Substitutions in a minibinder against a methyltransferase domain protein

The target is a methyltransferase type 11 domain-containing protein from Hyphomicrobiales.

Target sequence: MERIDPVAFKAINTSAVTESLDHLTRSSRNEFTSEGRGADYLDSIQLSLLARSEGVMDLLGKMHPNGRNGLCPSLIICDLLAGDGYVNKVARRILGAARCPAFINSDISQFMVDRCIRDGLFAIWQSATNPFWIRDGSVDGVLMAYGTHHIPRAQRPAAVQAAARVLRPGGIFVLHDFEVGSPTARWFADVVSTHSVTPHDYPHFTAGEVLDLFAAAQFDEVTVQRITDPFVFQGRDEESVLQLLADYVVKMYGLVKLRAHTQRVLALLDEYFGIEITRTSHGEFEARIARNALVGSGRRCIG

Starting binder sequence: SIEELEGRLAALLMIIFELKTILDFYGAYLEKNPNEEIEKSYEETLELYNKMKEEFKRVLKKYEKAKRQQ

Computed backbone of the complex, before any changes:
């Protein structure tokens, strides 16, 4: 704990913290159990931290005008859907301590926030629709990614307004999720809904919805684009890399009914996404699946 | 220094959240399974939680004063 980066604390609303500390009380909850996909998700991260790193670095590159080269420890980035701090962990691994921004990892799940803290990350237990621990105009970037479709459609405007509130004038908001009708959306509707212990009915996004959300929150320079956001694995031979891909996907999506059914998992992945296998320049094999994500970005109005 | 105070405040806040999580876990367990040993652990954790909240408030006052004199 004594090595927590102090830069992130500059964004904390100390009046709200003081009042909140006086009212933090015990809550009765079932979420401390490892029910559902929480434990399987964490197992997937242990299996391959960097499997999603290309998508992560694409998102972080949008958070500075100079792209990745502009990222530095003095930038404060709030990840409003942090989970176990995956984006923070990838950024630290790839950029190193000398260039990794100061993250505020925020999540509505107490289980995930506790995991962030145990892993040495700065993390806040709060809703993306009301990040009251964070001062107005205090962060350089806000990220809402990978879990954005879990925000009910009616609450999405509030979450995007909250991002606008905490951003400094000229700060950048990045929103990421999967598009209605995409291969990933069909994968969720068909495969995840059938083979996972945690069925959910989440409306995904359209490009039009993303544009409307950013416009309603008065962001400038708004863009909506698509990125491949792949799963990527490397290994000595084709069979081992495909096994790794299958194992990862089963854990990532909690596909308990498909555990140990590697060939079925691979057939489904090929049907919905297509599996690309190539040989690297060093004679190893690389397997990748393009998930194709929708990304909105915009700048907080200066005036 | 201000940076040292910010680091200490961040660390105290993380400790407070961790203790809150432990209290919620013990509380949920005790609602279903009365247990004298766990009840004692709950009370000890609650005392520490309150002490850490008070320490956070004391350090925060130092930080705010240092910021004003900057």
């Amino acid at each position: 704990m004594e090595r927590i980066d102090p830069v992130a604390f500059k964004a904390i609303n100390t009046s709200a913290v003081t009042e909140s500390l006086d009212h933090l009380t015990r809550s009765s909850r079932n979420e401390f159990t490892s029910e559902g996909r929480g434990a399987d998700y964490l197992d997937s991260i242990q299996l391959s931290l960097l499997a999603r790193s290309e998508g992560v670095m694409d998102l972080l590159g949008k958070m500075h005008p100079n792209g990745r080269n502009g990222l530095c420890p003095s930038l404060i980035i709030c990840d409003l859907l942090a989970g176990d701090g995956y984006v923070n962990k990838v950024a630290r691994r790839i950029l190193g301590a000398a260039r990794c921004p100061a993250f505020i990892n925020s999540d509505i799940s107490q289980f995930m926030v506790d995991r962030c803290i145990r892993d040495g990350l700065f993390a806040i237990w709060q809703s993306a629709t009301n990040p009251f621990w964070i001062r107005d105009g205090s962060v350089d970037g806000v990220l809402m990614a990978y879990g954005t479709h879990h925000i009910p459609r009616a609450q999405r405007p509030a979450a995007v307004q909250a991002a606008a509130r905490v951003l400094r004038p000229g700060g950048i908001f990045v929103l990421h999720d999967f598009e209605v009708g995409s291969p990933t959306a069909r994968w969720f509707a068909d495969v995840v809904s059938t083979h996972s212990v945690t069925p959910h009915d989440y409306p995904h996004f359209t490009a039009g919805e993303v544009l409307d959300l950013f416009a309603a929150a008065q962001f400038d320079e708004v863009t909506v684009q698509r990125i491949t956001d792949p799963f990527v694995f490397q290994g000595r031979d084709e069979e081992s890399v495909l096994q790794l891909l299958a194992d990862y996907v089963v854990k990532m999506y909690g596909l308990v009914k498909l555990r140990a059914h590697t060939q079925r998992v691979l057939a489904l992945l090929d049907e919905y996404f297509g599996i690309e296998i190539t040989r690297t320049s060093h004679g190893e094999f690389e397997a990748r699946i393009a998930r194709n994500a929708l990304v909105g970005s915009g700048r907080r109005c200066i005036g | 220094s201000i940076e040292e105070l910010e680091g200490r405040l961040a660390a105290l806040l993380m400790i407070i959240f961790e203790l809150k999580t432990i209290l919620d876990f013990y509380g949920a367990y005790l609602e279903k399974n009365p247990n004298e040993e766990i009840e004692k652990s709950y009370e000890e954790t609650l005392e520490l939680y309150n002490k850490m909240k008070e320490e956070f408030k004391r350090v925060l006052k130092k930080y705010e004063k240092a910021k004003r004199q900057q």

Every structure and outcome here is a computed prediction, and no binding has been measured.

The first step is M14→I, in the binder's first helix, where methionine lies against target M1, I4, I117, F122 and A123. The binder with this substitution is predicted to fall far short of the starting design, which remains the running best. No reliable placement emerges. Isoleucine is shorter and branches next to the backbone, so it probably cannot follow methionine's path into this site.

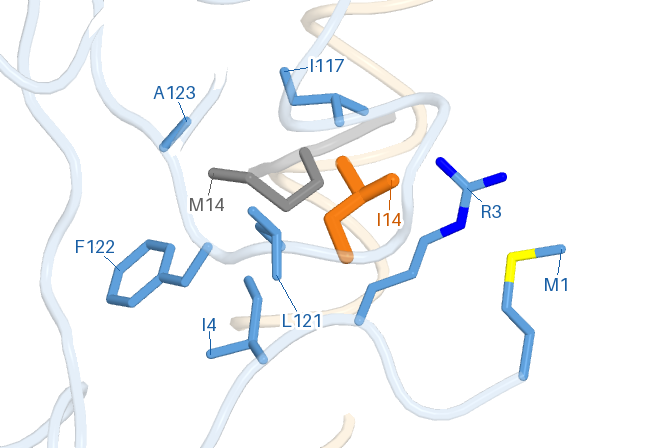
M14→I beside target M1, I4, I117, F122 and A123, with the old side chain gray, the new one orange and target residues blue. These views use one predicted model apiece and draw its polar contacts as dashes; the text follows the consensus of the predictions, so the two can differ.

E64→H changes a second-helix glutamate that only grazes target T14. The binder bearing it underperforms badly in the prediction and is dropped. Its position on the target becomes uncertain, a loss that so slight a contact does not explain.

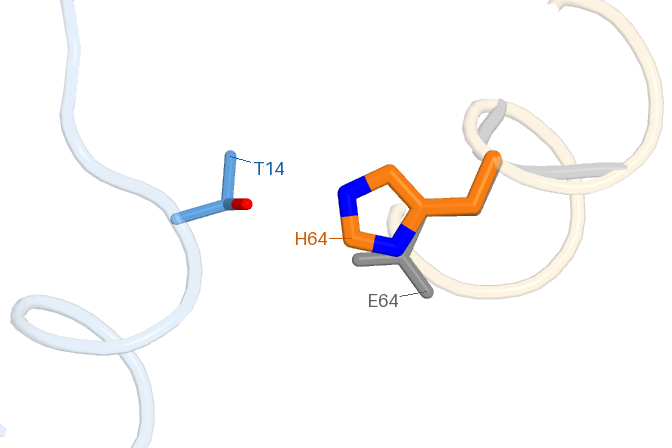
E64→H near target T14, with the variant overlaid on the earlier pose.

Next come T21→I, D24→N and E64→Q. Binder T21 touches target F32 and D114, binder D24 touches target R26, and both hydrogen-bond to target Q110; binder E64 skims target T14. In silico, this looks like a large downgrade. The new I21 and N24 still meet target Q110, but neither hydrogen-bonds to it, and their contacts with F32 and R26 disappear. The missing bonds are a plausible cause, though no substitution is isolated.

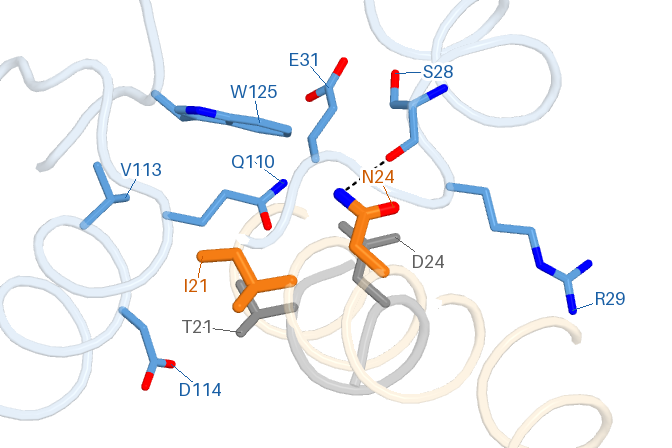
D24→N and T21→I near target Q110, D114 and W125.

A10→V, T21→E and L60→Y alter both helices. The alanine sits against target F9 and F122, the threonine bonds to target Q110, and the leucine rests on target T14. Together they greatly weaken predicted binding, leaving no dependable pose. Valine may crowd the aromatic rings, or glutamate may be repelled by target D114.

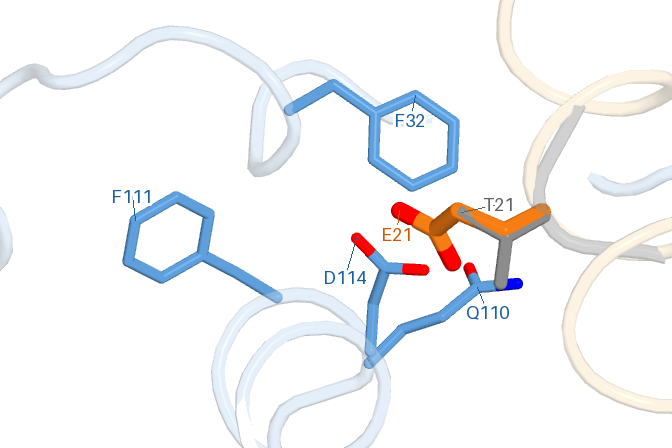
T21→E superimposed on the earlier pose, beside target F32, Q110, F111 and D114.

Consider E3→D, L9→Q and F25→I, along the first helix. The original residues respectively brush target P6, lean on F9 and lean on F32. This set badly hurts modelled binding and is discarded. With no trustworthy complex to inspect, the damage cannot be traced to a particular contact.

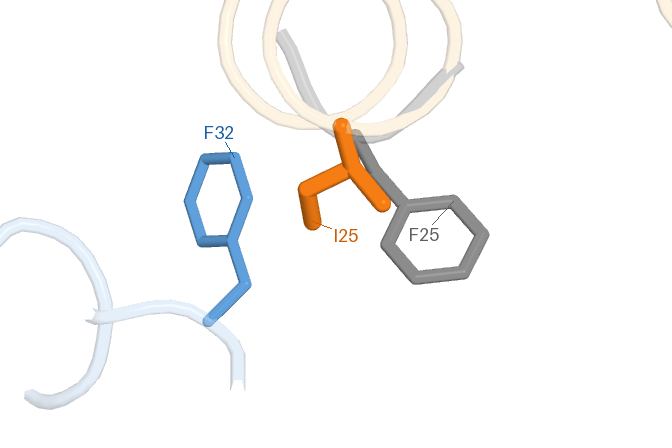
F25→I near target F32, overlaid on the earlier pose.

E18→D shortens a first-helix acid that just reaches target D114 and R118. The binder with it roughly matches the running best in the prediction, and is not kept. The aspartate sits close to the like charge of target D114; presumably neither acid suits that neighbour.

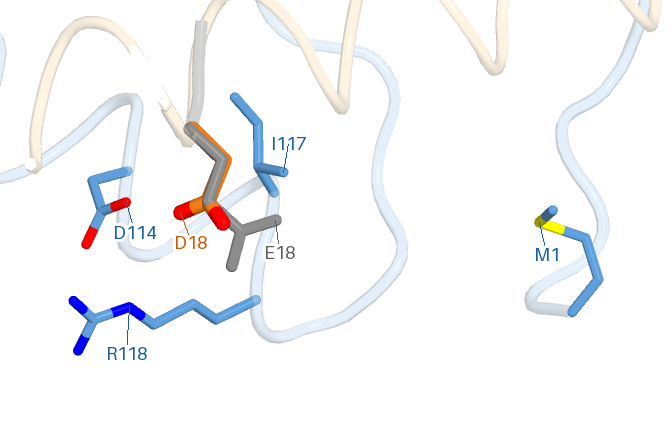
E18→D beside target D114, I117 and R118.

I16→V, Y42→Q and K57→N come together. Binder I16 contacts target L21, while in the second helix Y42 has no lasting target contact and K57 forms a salt bridge with target D22. The binder bearing them is computed to perform far below the running best, and cannot be placed with confidence. Losing the salt bridge could matter, as could a change in the binder's own packing at position 42.

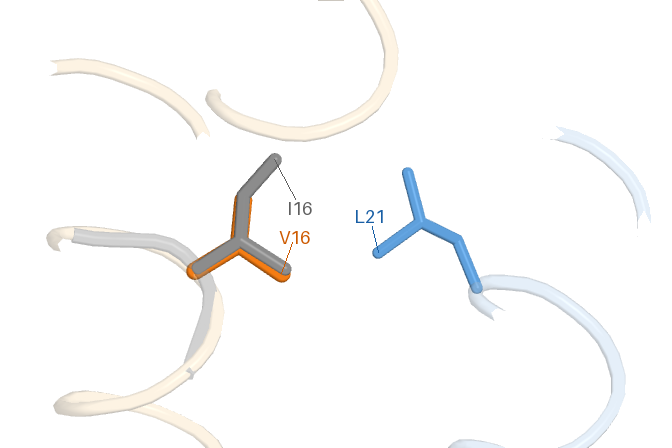
I16→V beside target L21.

The next step makes L9→V, F25→G and G27→S. The leucine and phenylalanine lie on target F9 and F32 respectively, and the glycine hardly reaches target R26. Computationally, this looks like a steep downgrade, with no settled pose. Valine and glycine both favor helices less than the residues they replace, but the contacts do not identify a cause.

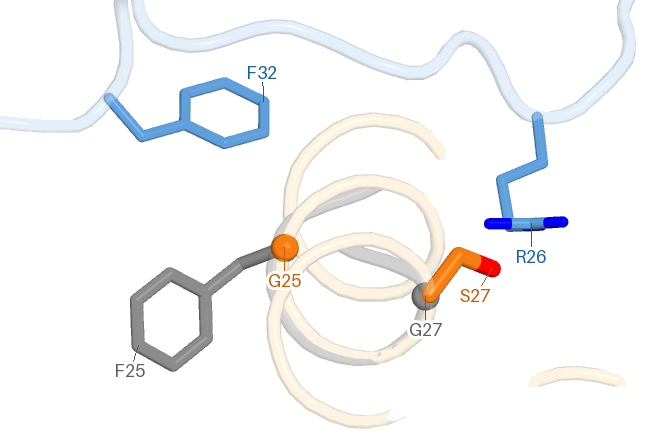
F25→G and G27→S laid onto the earlier pose, near target R26 and F32.

T21→I now comes with N35→D in the binder's loop and M52→K in its second helix. Only the threonine steadily engages the target, at F32, Q110 and D114. The combination weakens predicted binding, so the starting design still stands. Isoleucine retains only the contact with target D114, and the other new residues stay off the interface. This again suggests that the threonine's hydroxyl is useful.

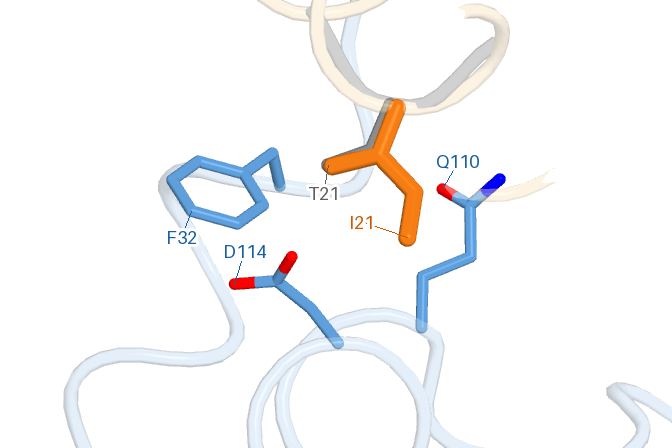
T21→I among target F32, Q110 and D114.

Now take M14→Q, E18→R and K67→L. The methionine occupies the site around target I4, I117 and F122, the glutamate grazes target D114 and R118, and the second-helix lysine makes no steady contact. The set helps predicted binding and becomes the running best. Binder Q14 keeps much of methionine's packing and adds a hydrogen bond to the backbone of target A123. Binder R18 forms a salt bridge with target D114 and lies along I117 and R118, despite the latter's like charge. Binder L67 stays clear of the target, while binder F17 picks up target L24. The new polar pairings probably account for the gain, though their shares cannot be separated.

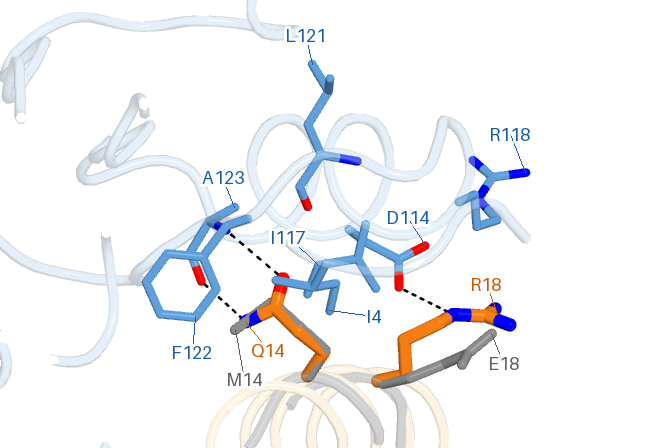
M14→Q and E18→R with target I4, D114, I117, R118, F122 and A123.

F25→Y adds a hydroxyl to a ring that, in this running best, no longer holds a steady target contact. The binder with tyrosine is expected to bind about equally well, and phenylalanine stays. The new ring only brushes target F32 and F111, apparently too lightly to matter.

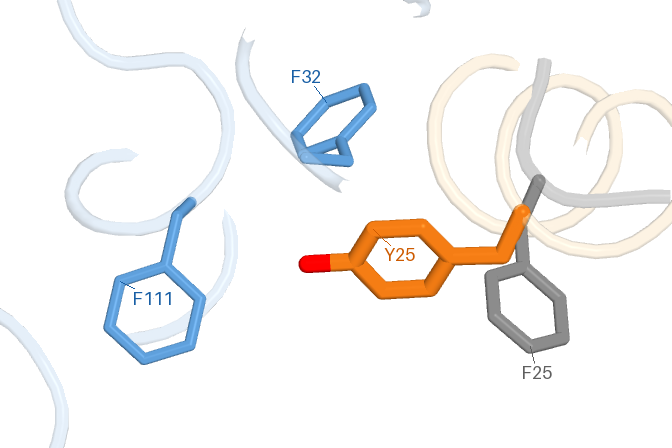
F25→Y near target F32 and F111.

L9→G, I16→V and F17→L all shrink first-helix side chains. Binder L9 touches target F9, binder I16 touches target L21, and binder F17 sits among target L24, I117, I124 and W133. The binder bearing them outperforms the running best in the prediction, and all are carried forward. Valine keeps target L21, leucine keeps target I117 and W133, and glycine scarcely meets target F9. On the second helix, L60 now reaches target F9 and E64 hydrogen-bonds to target T14. Less bulk may let that helix settle closer. The result also suggests that neither losing binder L9 nor introducing V16 is enough to explain the earlier setbacks.

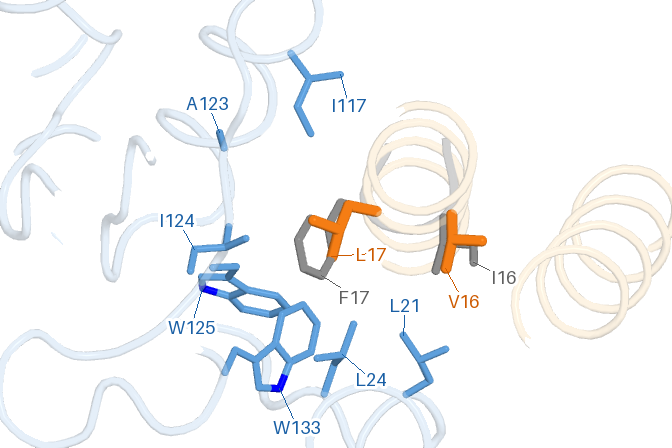
F17→L and I16→V beside target L21, L24, I117, I124 and W133.

D24→G removes a first-helix side chain that hydrogen-bonds to target Q110. It weakens modelled binding and is not retained. Glycine makes only glancing contact with target F32, and binder T21 also loses its bond and packing with Q110. The aspartate therefore seems to support a small polar network, although glycine may also loosen the helix.

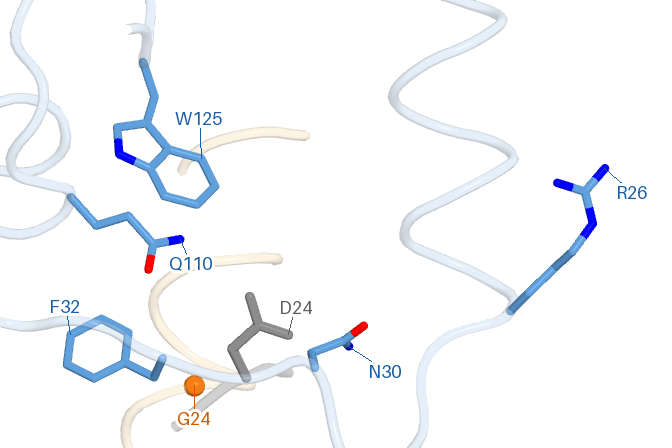
D24→G near target R26, F32 and Q110.

Let's turn to Q14→A, K20→Y and L60→H. The glutamine packs in its site and bonds to target A123, the lysine lies against target L24, and the leucine covers target F9 and T14. The combination severely hurts predicted binding, and no credible pose remains. Alanine cannot supply glutamine's reach or side-chain bond, but a poor fit of either new ring could contribute too.

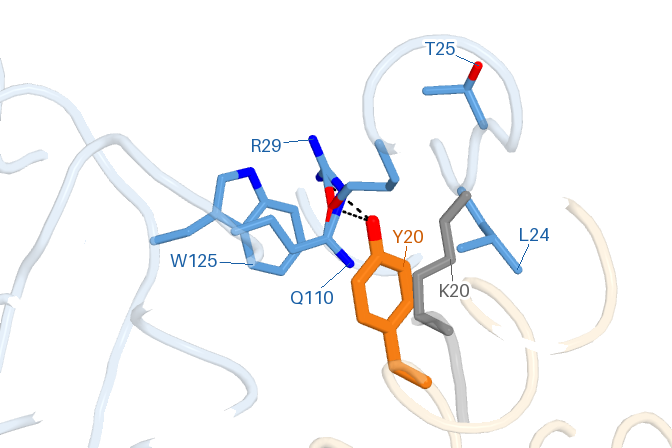
K20→Y near target L24, R29, Q110 and W125.

Q14→F alone replaces that same glutamine, which contacts target I4, I117, F122 and the A123 backbone. The binder with phenylalanine is predicted to trail the running best by a wide margin. The ring lies against target R3, I4 and G120, without the hydrogen bond. Binder L13 and L17 gain contacts, but binder A10 loses target F122 and binder R18 loses its salt bridge. The rigid ring probably fits poorly and shifts the helix.

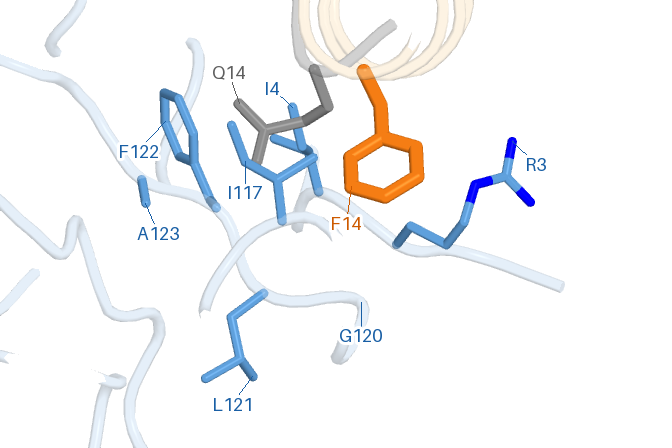
Q14→F among target R3, I4, I117, G120, F122 and A123.

F25→E puts an acid in place of the first-helix ring that has no stable target contact. The binder bearing it outperforms the running best in the prediction and replaces it. Glutamate makes no steady contact either, though binder K20 now lies against target W125. A charged residue may suit an exposed position better, but the contacts offer no direct explanation.

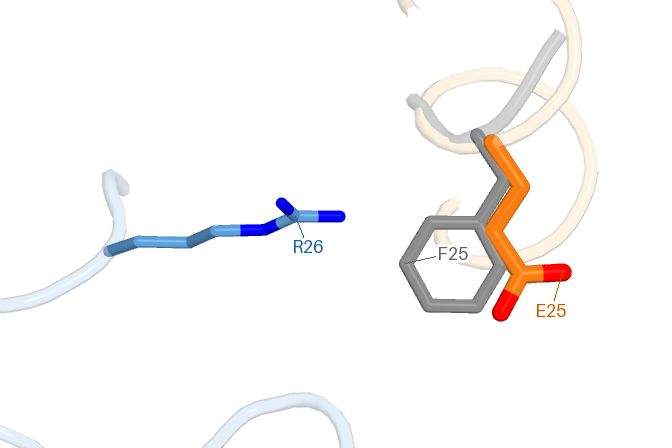
F25→E near target R26.

The overall best carries L9→G, M14→Q, I16→V, F17→L, E18→R and F25→E. It is predicted to be a far better binder than the starting design, with a confidently modelled interface.

Final binder sequence: SIEELEGRGAALLQIVLRLKTILDEYGAYLEKNPNEEIEKSYEETLELYNKMKEEFKRVLKKYEKALRQQ

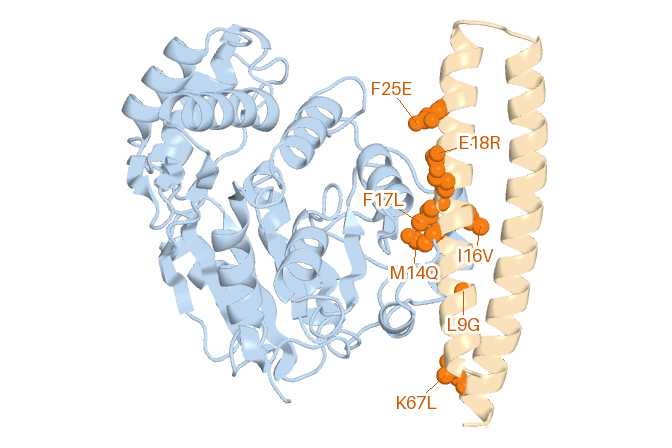
The final complex, with the target pale blue, the binder pale orange and side chains that differ from the start as orange spheres.

The predictions favor a first helix that presents modestly sized hydrophobic side chains to this target: A10 against target F9 and F122, L13 against F122 and W133, V16 against L21, and L17 against I117 and W133. Binder position 14 does best with a long, flexible side chain, and glutamine can both pack there and bond to the backbone of target A123. The favored design also pairs binder R18 with target D114, binder T21 and D24 with target Q110, and binder E6 with target K10, while binder K20 lies on target L24 and W125. From the second helix, F56, L60 and Y63 cover target F9, K53 pairs with target D22, and E64 bonds to target T14. Several of these positions are unvaried or changed only in groups, so their individual preferences are less certain.

The single substitutions give the clearest guidance. The predictions favor glutamate over an aromatic ring at binder position 25, and they argue against isoleucine or phenylalanine at 14, glycine at 24 and histidine at 64. Grouped substitutions add a more tentative warning against giving up the threonine at 21.